# An antibody Fv against a pentapeptide repeat protein

The target, a pentapeptide repeat protein from Planctomycetaceae: MNDDIDGEELLRRYSNGERVFVGVCLADGSVLEGANLQGTTFQDGFFSDIDARRTNLQGVTFRNMNLKCTDFRGADLTDAVFENVLIEHAAFKGAVVTNTVFTGMMFHGQEIKGFRPDEWDWDDSPA

The starting Fv: VH: EVQLVESGGGLVQPGGSLRLSCAASGFTFSKYWMSWVRQAPGKGLEWVSVISLRENTDYADSVKGRFTISRHNSKNTLYLQMNSLRAEDTAVYYCARDDKRLDVWGQGTTVTVSS VL: DIVMTQSPSFLSASVGDRVTITCRASQGIFILLAWYQQKPGKAPKLLIYANSKLESGVPSRFSGSGSGTEFTLTISSLQPEDFATYYCQQAFLGSSDTFGQGTKLEIK

Folding the sequences together gives this model.
Amino acid sequence: MNDDIDGEELLRRYSNGERVFVGVCLADGSVLEGANLQGTTFQDGFFSDIDARRTNLQGVTFRNMNLKCTDFRGADLTDAVFENVLIEHAAFKGAVVTNTVFTGMMFHGQEIKGFRPDEWDWDDSPA
Amino acid sequence: EVQLVESGGGLVQPGGSLRLSCAASGFTFSKYWMSWVRQAPGKGLEWVSVISLRENTDYADSVKGRFTISRHNSKNTLYLQMNSLRAEDTAVYYCARDDKRLDVWGQGTTVTVSS
Amino acid sequence: DIVMTQSPSFLSASVGDRVTITCRASQGIFILLAWYQQKPGKAPKLLIYANSKLESGVPSRFSGSGSGTEFTLTISSLQPEDFATYYCQQAFLGSSDTFGQGTKLEIK
Repeated sequence: MNDDIDGEELLRRYSNGERVFVGVCLADGSVLEGANLQGTTFQDGFFSDIDARRTNLQGVTFRNMNLKCTDFRGADLTDAVFENVLIEHAAFKGAVVTNTVFTGMMFHGQEIKGFRPDEWDWDDSPA
Repeated sequence: EVQLVESGGGLVQPGGSLRLSCAASGFTFSKYWMSWVRQAPGKGLEWVSVISLRENTDYADSVKGRFTISRHNSKNTLYLQMNSLRAEDTAVYYCARDDKRLDVWGQGTTVTVSS
Repeated sequence: DIVMTQSPSFLSASVGDRVTITCRASQGIFILLAWYQQKPGKAPKLLIYANSKLESGVPSRFSGSGSGTEFTLTISSLQPEDFATYYCQQAFLGSSDTFGQGTKLEIK
């Protein structure tokens, strides 16, 4: 069952110990800048148009997620897993990507081969 | 009452241009993604274009390079600039509010491309 | 490109019948699905979003189910006002979404 929540509600549930969010549709335009969401799994939902700058996302999993237009610049994605995600107009420049796994990074229905997070910014498209 | 009202349709020759407008009311326009969807006579729905909160845009391959979606948030208006029109662009054009699904639709404006 | 295929394309049924319409996606990334109803000369109307959530004001005889690449719209007891064309739409991006070709439901 899908949840429609905003960023404040997400952080409240995280602070209460919740780490697995299946079918969650985070409100477009939510601001999570600087927040801690390490060790969280997001699956089968929306994390789109989110301000996630400098967010602690260590060990996060995004599986089957819409990440379009989300700003991950400066986020800590150490040990994160991205699996089958939509990334049109997302930004990753300056994110820490140590041991980060990128599989199925999708752009316009096509998988990006050789995804380069250090070069991916806002209006970039695959060359 | 949430409403979307399209305008600007008409008859145009191949190679011509038209600009469609969609007037929005009853909601905070700047907080929503907006889409255009078209329907050729006797055919199904075809997504055309979308614009996000930050004015990022995407287009169907069939119109990419010829159509431009834009918005004017202080006027609560969505636009579709259509250039280099072709006969296959003949359709009813709907604007729709896009909140992860198309939950509010206008009644459409008809574009006919014919010589 | 992702292709949404509906079946059947055409369905004839009587008032009171239970009807099912299937939508299949060509690729495995399938997060959310919406169903729309369209009557002749009218704009489409949202019925179901997020696979199974009923839009406000839509009768409870409509339901959605499915997962992966196969999804079903069910009308449990057809009413006269349900004769229309039905479209599915996969909502992976909200911006690159594709519609099925439609299922026309007519009175028998």

The modelled site ran across the target's repeats, from acidic D28 and D49, past F46, to K68, C69 and H89. Binder residues carry H: (heavy) or L: (light), target residues have no prefix, and numbering is sequential along each chain. All structures and effects of sequence changes were inferred computationally from predicted complexes, not measured. Each design was compared with the parent, the best design up to that point.

## CDR-H2, CDR-H3 and the light-chain loops

In the H:L53F and L:L93D design, the predicted interaction with the target was greatly weakened. H:L53 had rested against D28 and D49, and L:L93 against K68. An aspartate might have paired with that lysine, but no reliable pose emerged, and the two effects could not be separated.

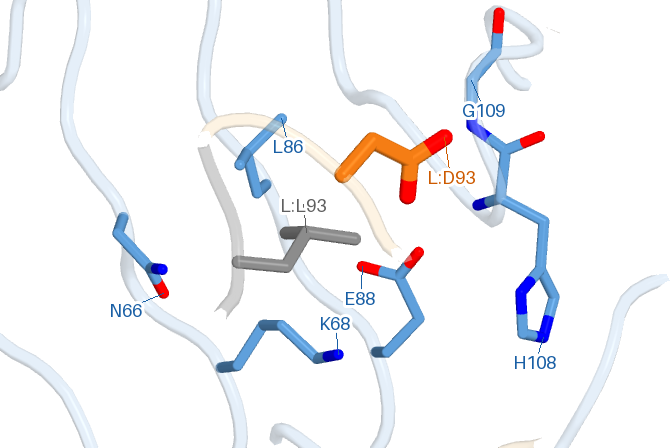
L:L93D laid onto the parent's pose near K68 and L86, with the old side chain gray, the new one orange and target residues blue. Each close-up shows one of several predicted models, with close polar atoms joined by dashes; the discussion ignores those that don't recur across predictions.

Combining H:N56F with L:G94S gave a predicted affinity gain. The phenylalanine kept the asparagine's contacts with C69 and H89 and also reached W122, plausibly because a broad ring suits aromatic neighbors. L:S94 met H108, where glycine had made no lasting contact, while L:I29 left N84. Both substitutions entered the parent.

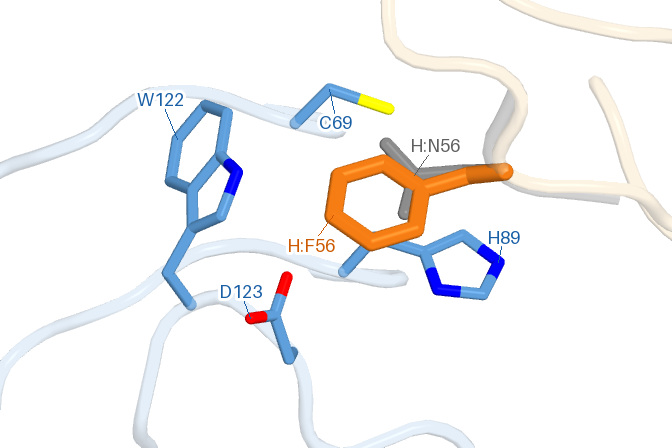
H:N56F beside target C69, H89 and W122.

Given H:K100G and L:L32F, the model expected sharply diminished binding. The CDR-H3 lysine had lain against C25 and F46, hydrogen-bonded to the L26 backbone and formed a salt bridge with D28. Glycine has no side chain for any of this, and a ring at L:32 may also have crowded F46. The complex could not be placed with confidence.

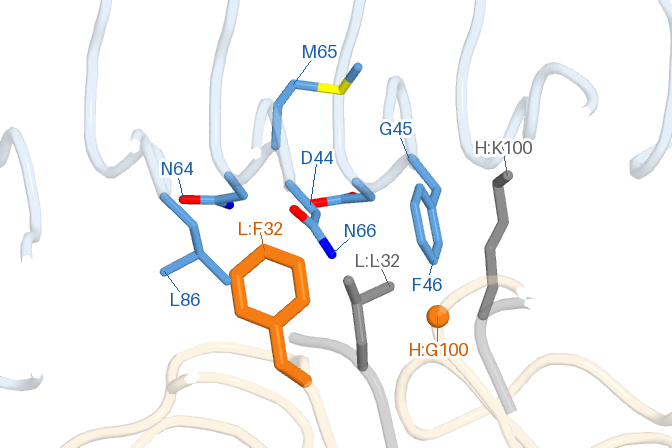
L:L32F and H:K100G, with target G45, F46 and N66.

The design with H:L53F and L:D97E was classed as strongly affinity-reducing in the prediction, and its pose was uncertain. L:D97 had no regular target contact and changed only conservatively. With two large losses sharing H:L53F, the likelier explanation was that a rigid ring fitted poorly against D28 and D49.

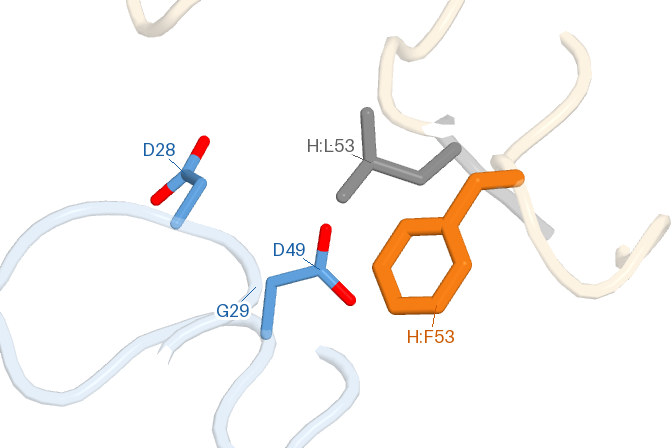
H:L53F beside target D28, G29 and D49.

For L:F30K with L:S52D, the call was that predicted binding was far down. Neither original residue, in CDR-L1 and CDR-L2 respectively, had touched the target consistently, and the design gave no trustworthy pose. The contacts did not explain this loss.

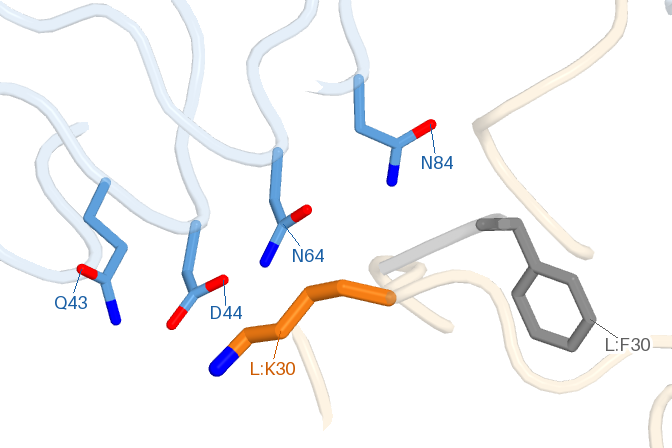
L:F30K laid onto the parent's pose near target D44, N64 and N84.

## The margins of H89 and F46

In the H:T57A and L:A91S design, the modelled interaction was strengthened. Before and after, H:57 only grazed H89 and L:91 only grazed F46. Small adjustments to loop shape were conceivable, but the contacts showed no cause. Both substitutions were carried forward.

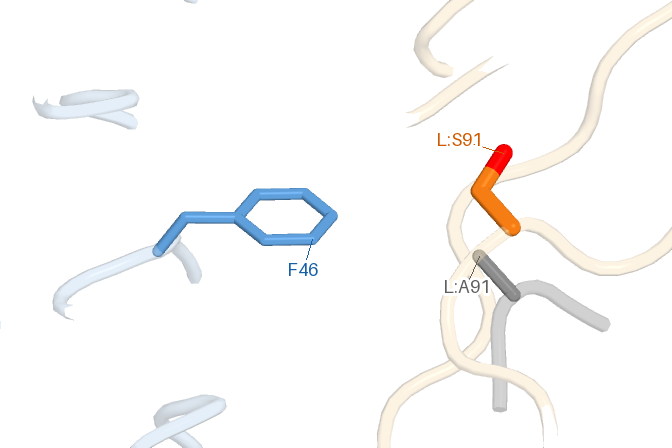
L:A91S beside target F46.

H:S52T together with L:L32D led to a large predicted affinity loss. Threonine pressed on C69, which serine had only brushed, but the H:L53 backbone lost its hydrogen bond to D49 and H:D58 its salt bridge with K68. L:D32 still lay against F46, placing a charge on a nonpolar ring, which was probably costly.

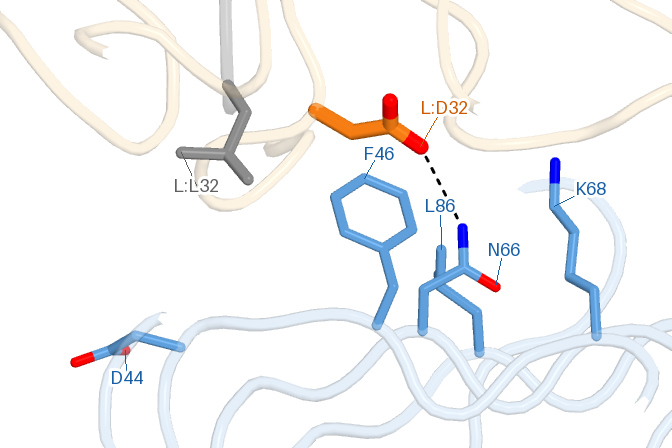
L:L32D with target D44, F46 and N66.

With H:E55G and L:F30I, binding was expected to be much diminished. L:F30 by now contacted N64; isoleucine kept that contact and added M65. H:G55 skimmed P126, but its neighbors lost the H:R54 salt bridge with D71 and the H:D58 hydrogen bond to H89. Glycine may have loosened CDR-H2 even though the glutamate it replaced had no stable contact.

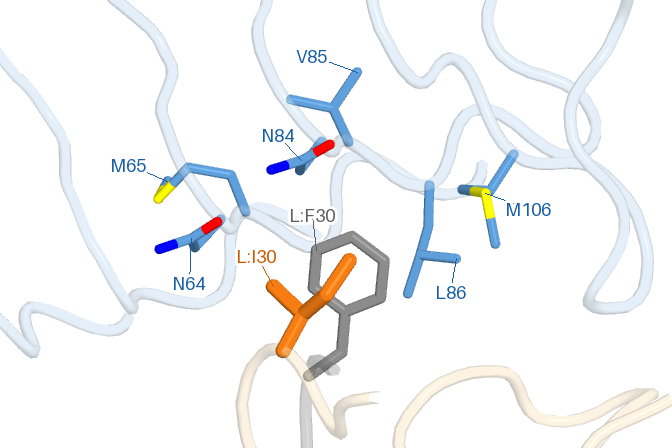
L:F30I near target N64 and M65.

The pairing of H:S52F and L:F92V was predicted to be roughly affinity-neutral. H:F52 settled against C69 and H89, while H:W33 shifted from C69 to S48. The smaller L:V92 traded N66 and L86 for F46. A salt bridge formed between L:K53 and D3 as the one between H:R54 and D71 disappeared. Gains and losses may have cancelled, and the parent was kept.

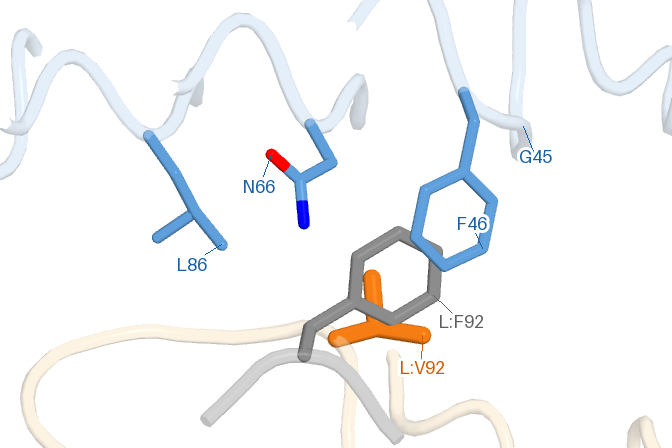
L:F92V among target F46, N66 and L86.

## CDR-H2 along D49, C69 and D71

The call for H:A57L with H:D98A was a steep fall in predicted binding. The positions lost their faint contacts with H89 and D28, respectively. H:K100 gained a hydrogen bond to S48 and L:Y49 reached D4, but the links from H:L53 to D49 and H:R54 to D71 lost their hydrogen bond and salt bridge. The substituted positions may have mattered mainly for positioning their loops.

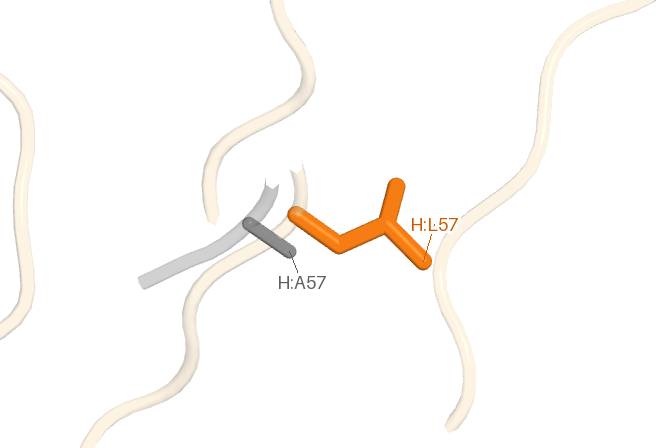
H:A57L, with no target residue close enough to be drawn.

In the H:K31N and H:F56P design, the computed interaction was much weakened. H:N31 gave up the lysine's slight contact with D28. Proline kept C69 and H89 but fell short of W122, and H:R54 parted from D71. Proline's smaller surface and constrained backbone could both have contributed.

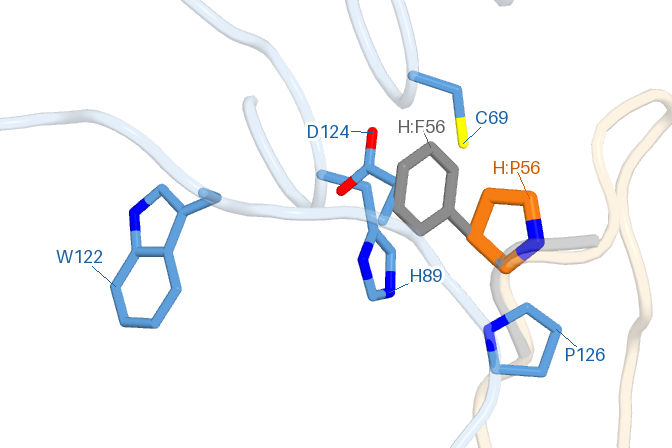
H:F56P with target C69, H89 and W122.

H:D58N plus L:F30Y produced a large loss of predicted affinity, with no dependable pose. H:D58 had formed a salt bridge with K68 and a hydrogen bond to H89; asparagine can hydrogen-bond but lacks the charge. L:F30 had rested on N64, where the added hydroxyl may also have been unwelcome.

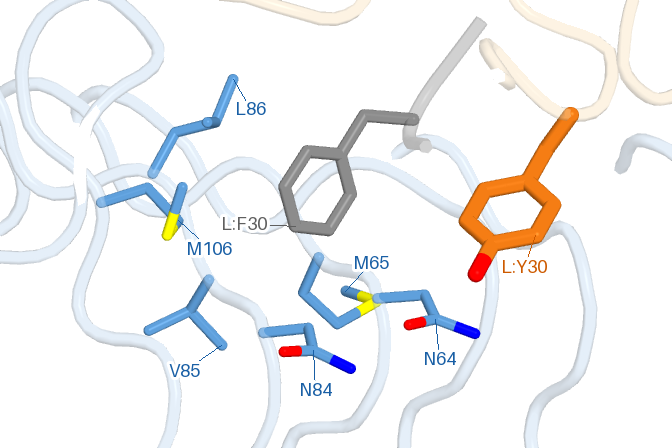
L:F30Y laid onto the parent's pose near target N64 and M65.

Given H:R54Q and H:D58N, the model expected greatly diminished binding and found no convincing pose. H:R54 had paired with D71 and lain against W122, albeit close to the like-charged R73. Two salt-bridging charges were thus removed at once. The recurrence of H:D58N suggested that its charge mattered, without isolating it.

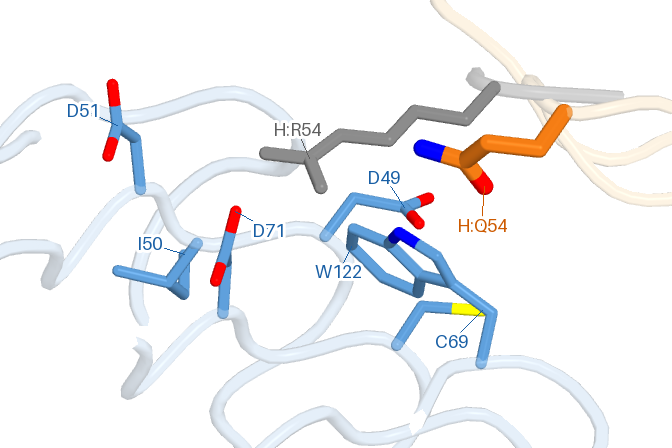
H:R54Q near target D49, D71 and W122.

## CDR-H2 and the light chain around H89 and L86

The double reversion H:F56N and L:S94G was classed by the model as strongly affinity-reducing. Asparagine held C69 and H89 but lost W122, and L:94 exchanged a light touch on H108 for one on K68. This supported the earlier gain from the pair, though not its division between the two.

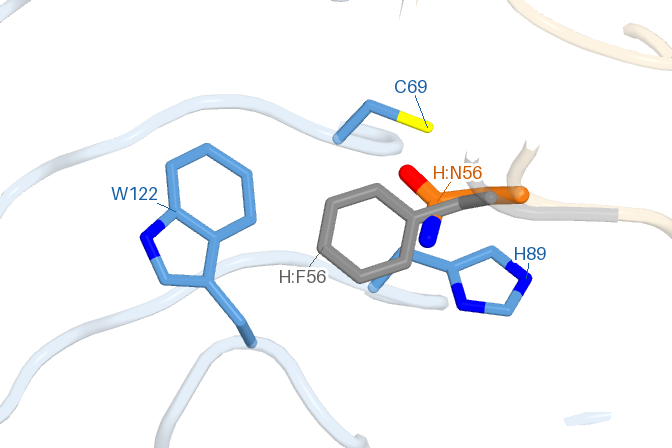
H:F56N beside target C69, H89 and W122.

For L:I29N with L:F92Y, predicted binding was essentially flat. L:N29 made glancing contacts with N84 and M106, where isoleucine no longer had any steady ones. Tyrosine kept L86 but lost N66, and H:F56 picked up D123. This edge appeared to tolerate added polarity, and the parent stayed.

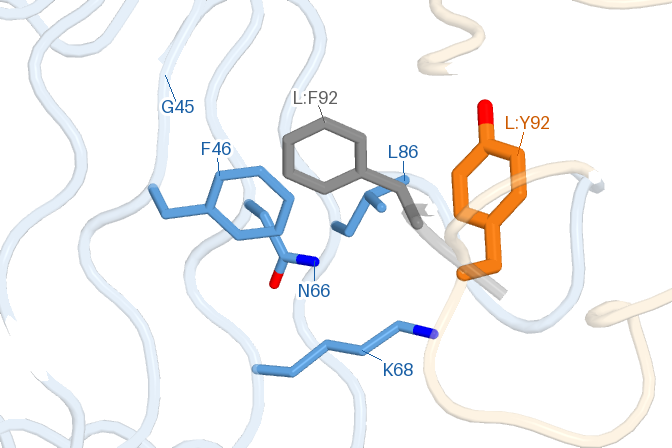
L:F92Y near target N66 and L86.

## The heavy chain at D28 and D49

In the H:L53Q and H:F56I design, the predicted interaction was severely weakened. Glutamine hydrogen-bonded to D49 but lost leucine's packing against D28 and D49. Isoleucine kept H89 and W122 yet lost C69, so reaching W122 was not sufficient. New light-chain contacts with G109 and D44 apparently did not make up for the lost packing.

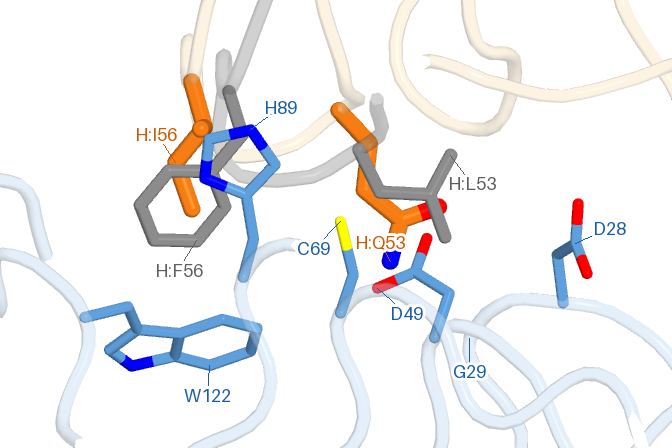
H:F56I and H:L53Q, with target D28, D49, C69, H89 and W122.

H:D99N with H:K100H yielded a gain in predicted affinity. H:D99 had sat close to the like-charged D28, and the neutral asparagine made no steady contact, presumably relieving repulsion. Histidine kept the packing on C25 and F46 and replaced the D28 salt bridge with a hydrogen bond, losing the bond to the L26 backbone. Both were retained, and their separate contributions remained unknown.

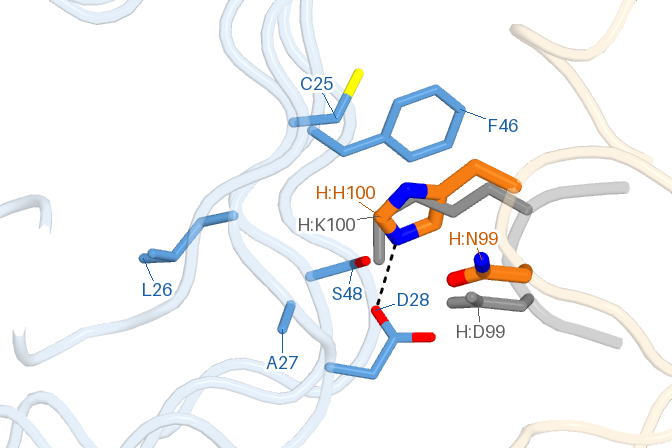
H:K100H and H:D99N, with target C25, L26, D28 and F46.

## The whole interface

The best design overall: VH: EVQLVESGGGLVQPGGSLRLSCAASGFTFSKYWMSWVRQAPGKGLEWVSVISLREFADYADSVKGRFTISRHNSKNTLYLQMNSLRAEDTAVYYCARDNHRLDVWGQGTTVTVSS VL: DIVMTQSPSFLSASVGDRVTITCRASQGIFILLAWYQQKPGKAPKLLIYANSKLESGVPSRFSGSGSGTEFTLTISSLQPEDFATYYCQQSFLSSSDTFGQGTKLEIK

It carried H:N56F, H:T57A, H:D99N, H:K100H, L:A91S and L:G94S. Its predicted binding was far better than the starting design's, with a confidently modelled interface.

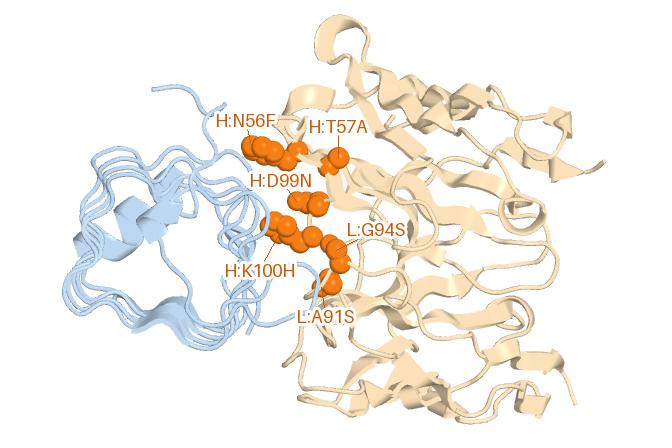
The final complex, with the target pale blue, the binder pale orange and side chains that differ from the start as orange spheres.

The predictions favored a heavy-chain grip on D28 and D49, with H:W33 hydrogen-bonding to both and leucine packing at H:53. They favored a side chain at H:100 that could cover C25 and F46 while bonding to D28, alongside a neutral H:99. Phenylalanine was preferred at H:56 against C69 and H89, although its W122 contact did not persist in the final model, and leucine at L:32 against F46.

Around this core, the favored design paired H:R54 with D71 and H:R101 with D4. It kept aspartate at H:58, hydrogen-bonded to H89, though the K68 salt bridge was no longer evident. Small residues suited H:57 and L:91, while L:29 and L:92 seemed permissive.

The predictions argued against phenylalanine or glutamine at H:53, glycine at H:55 or H:100, a charge or ring at L:32, neutralizing H:R54 or H:D58, and replacing L:F30 or H:F56. Because substitutions always came in pairs, each of these preferences remained an inference.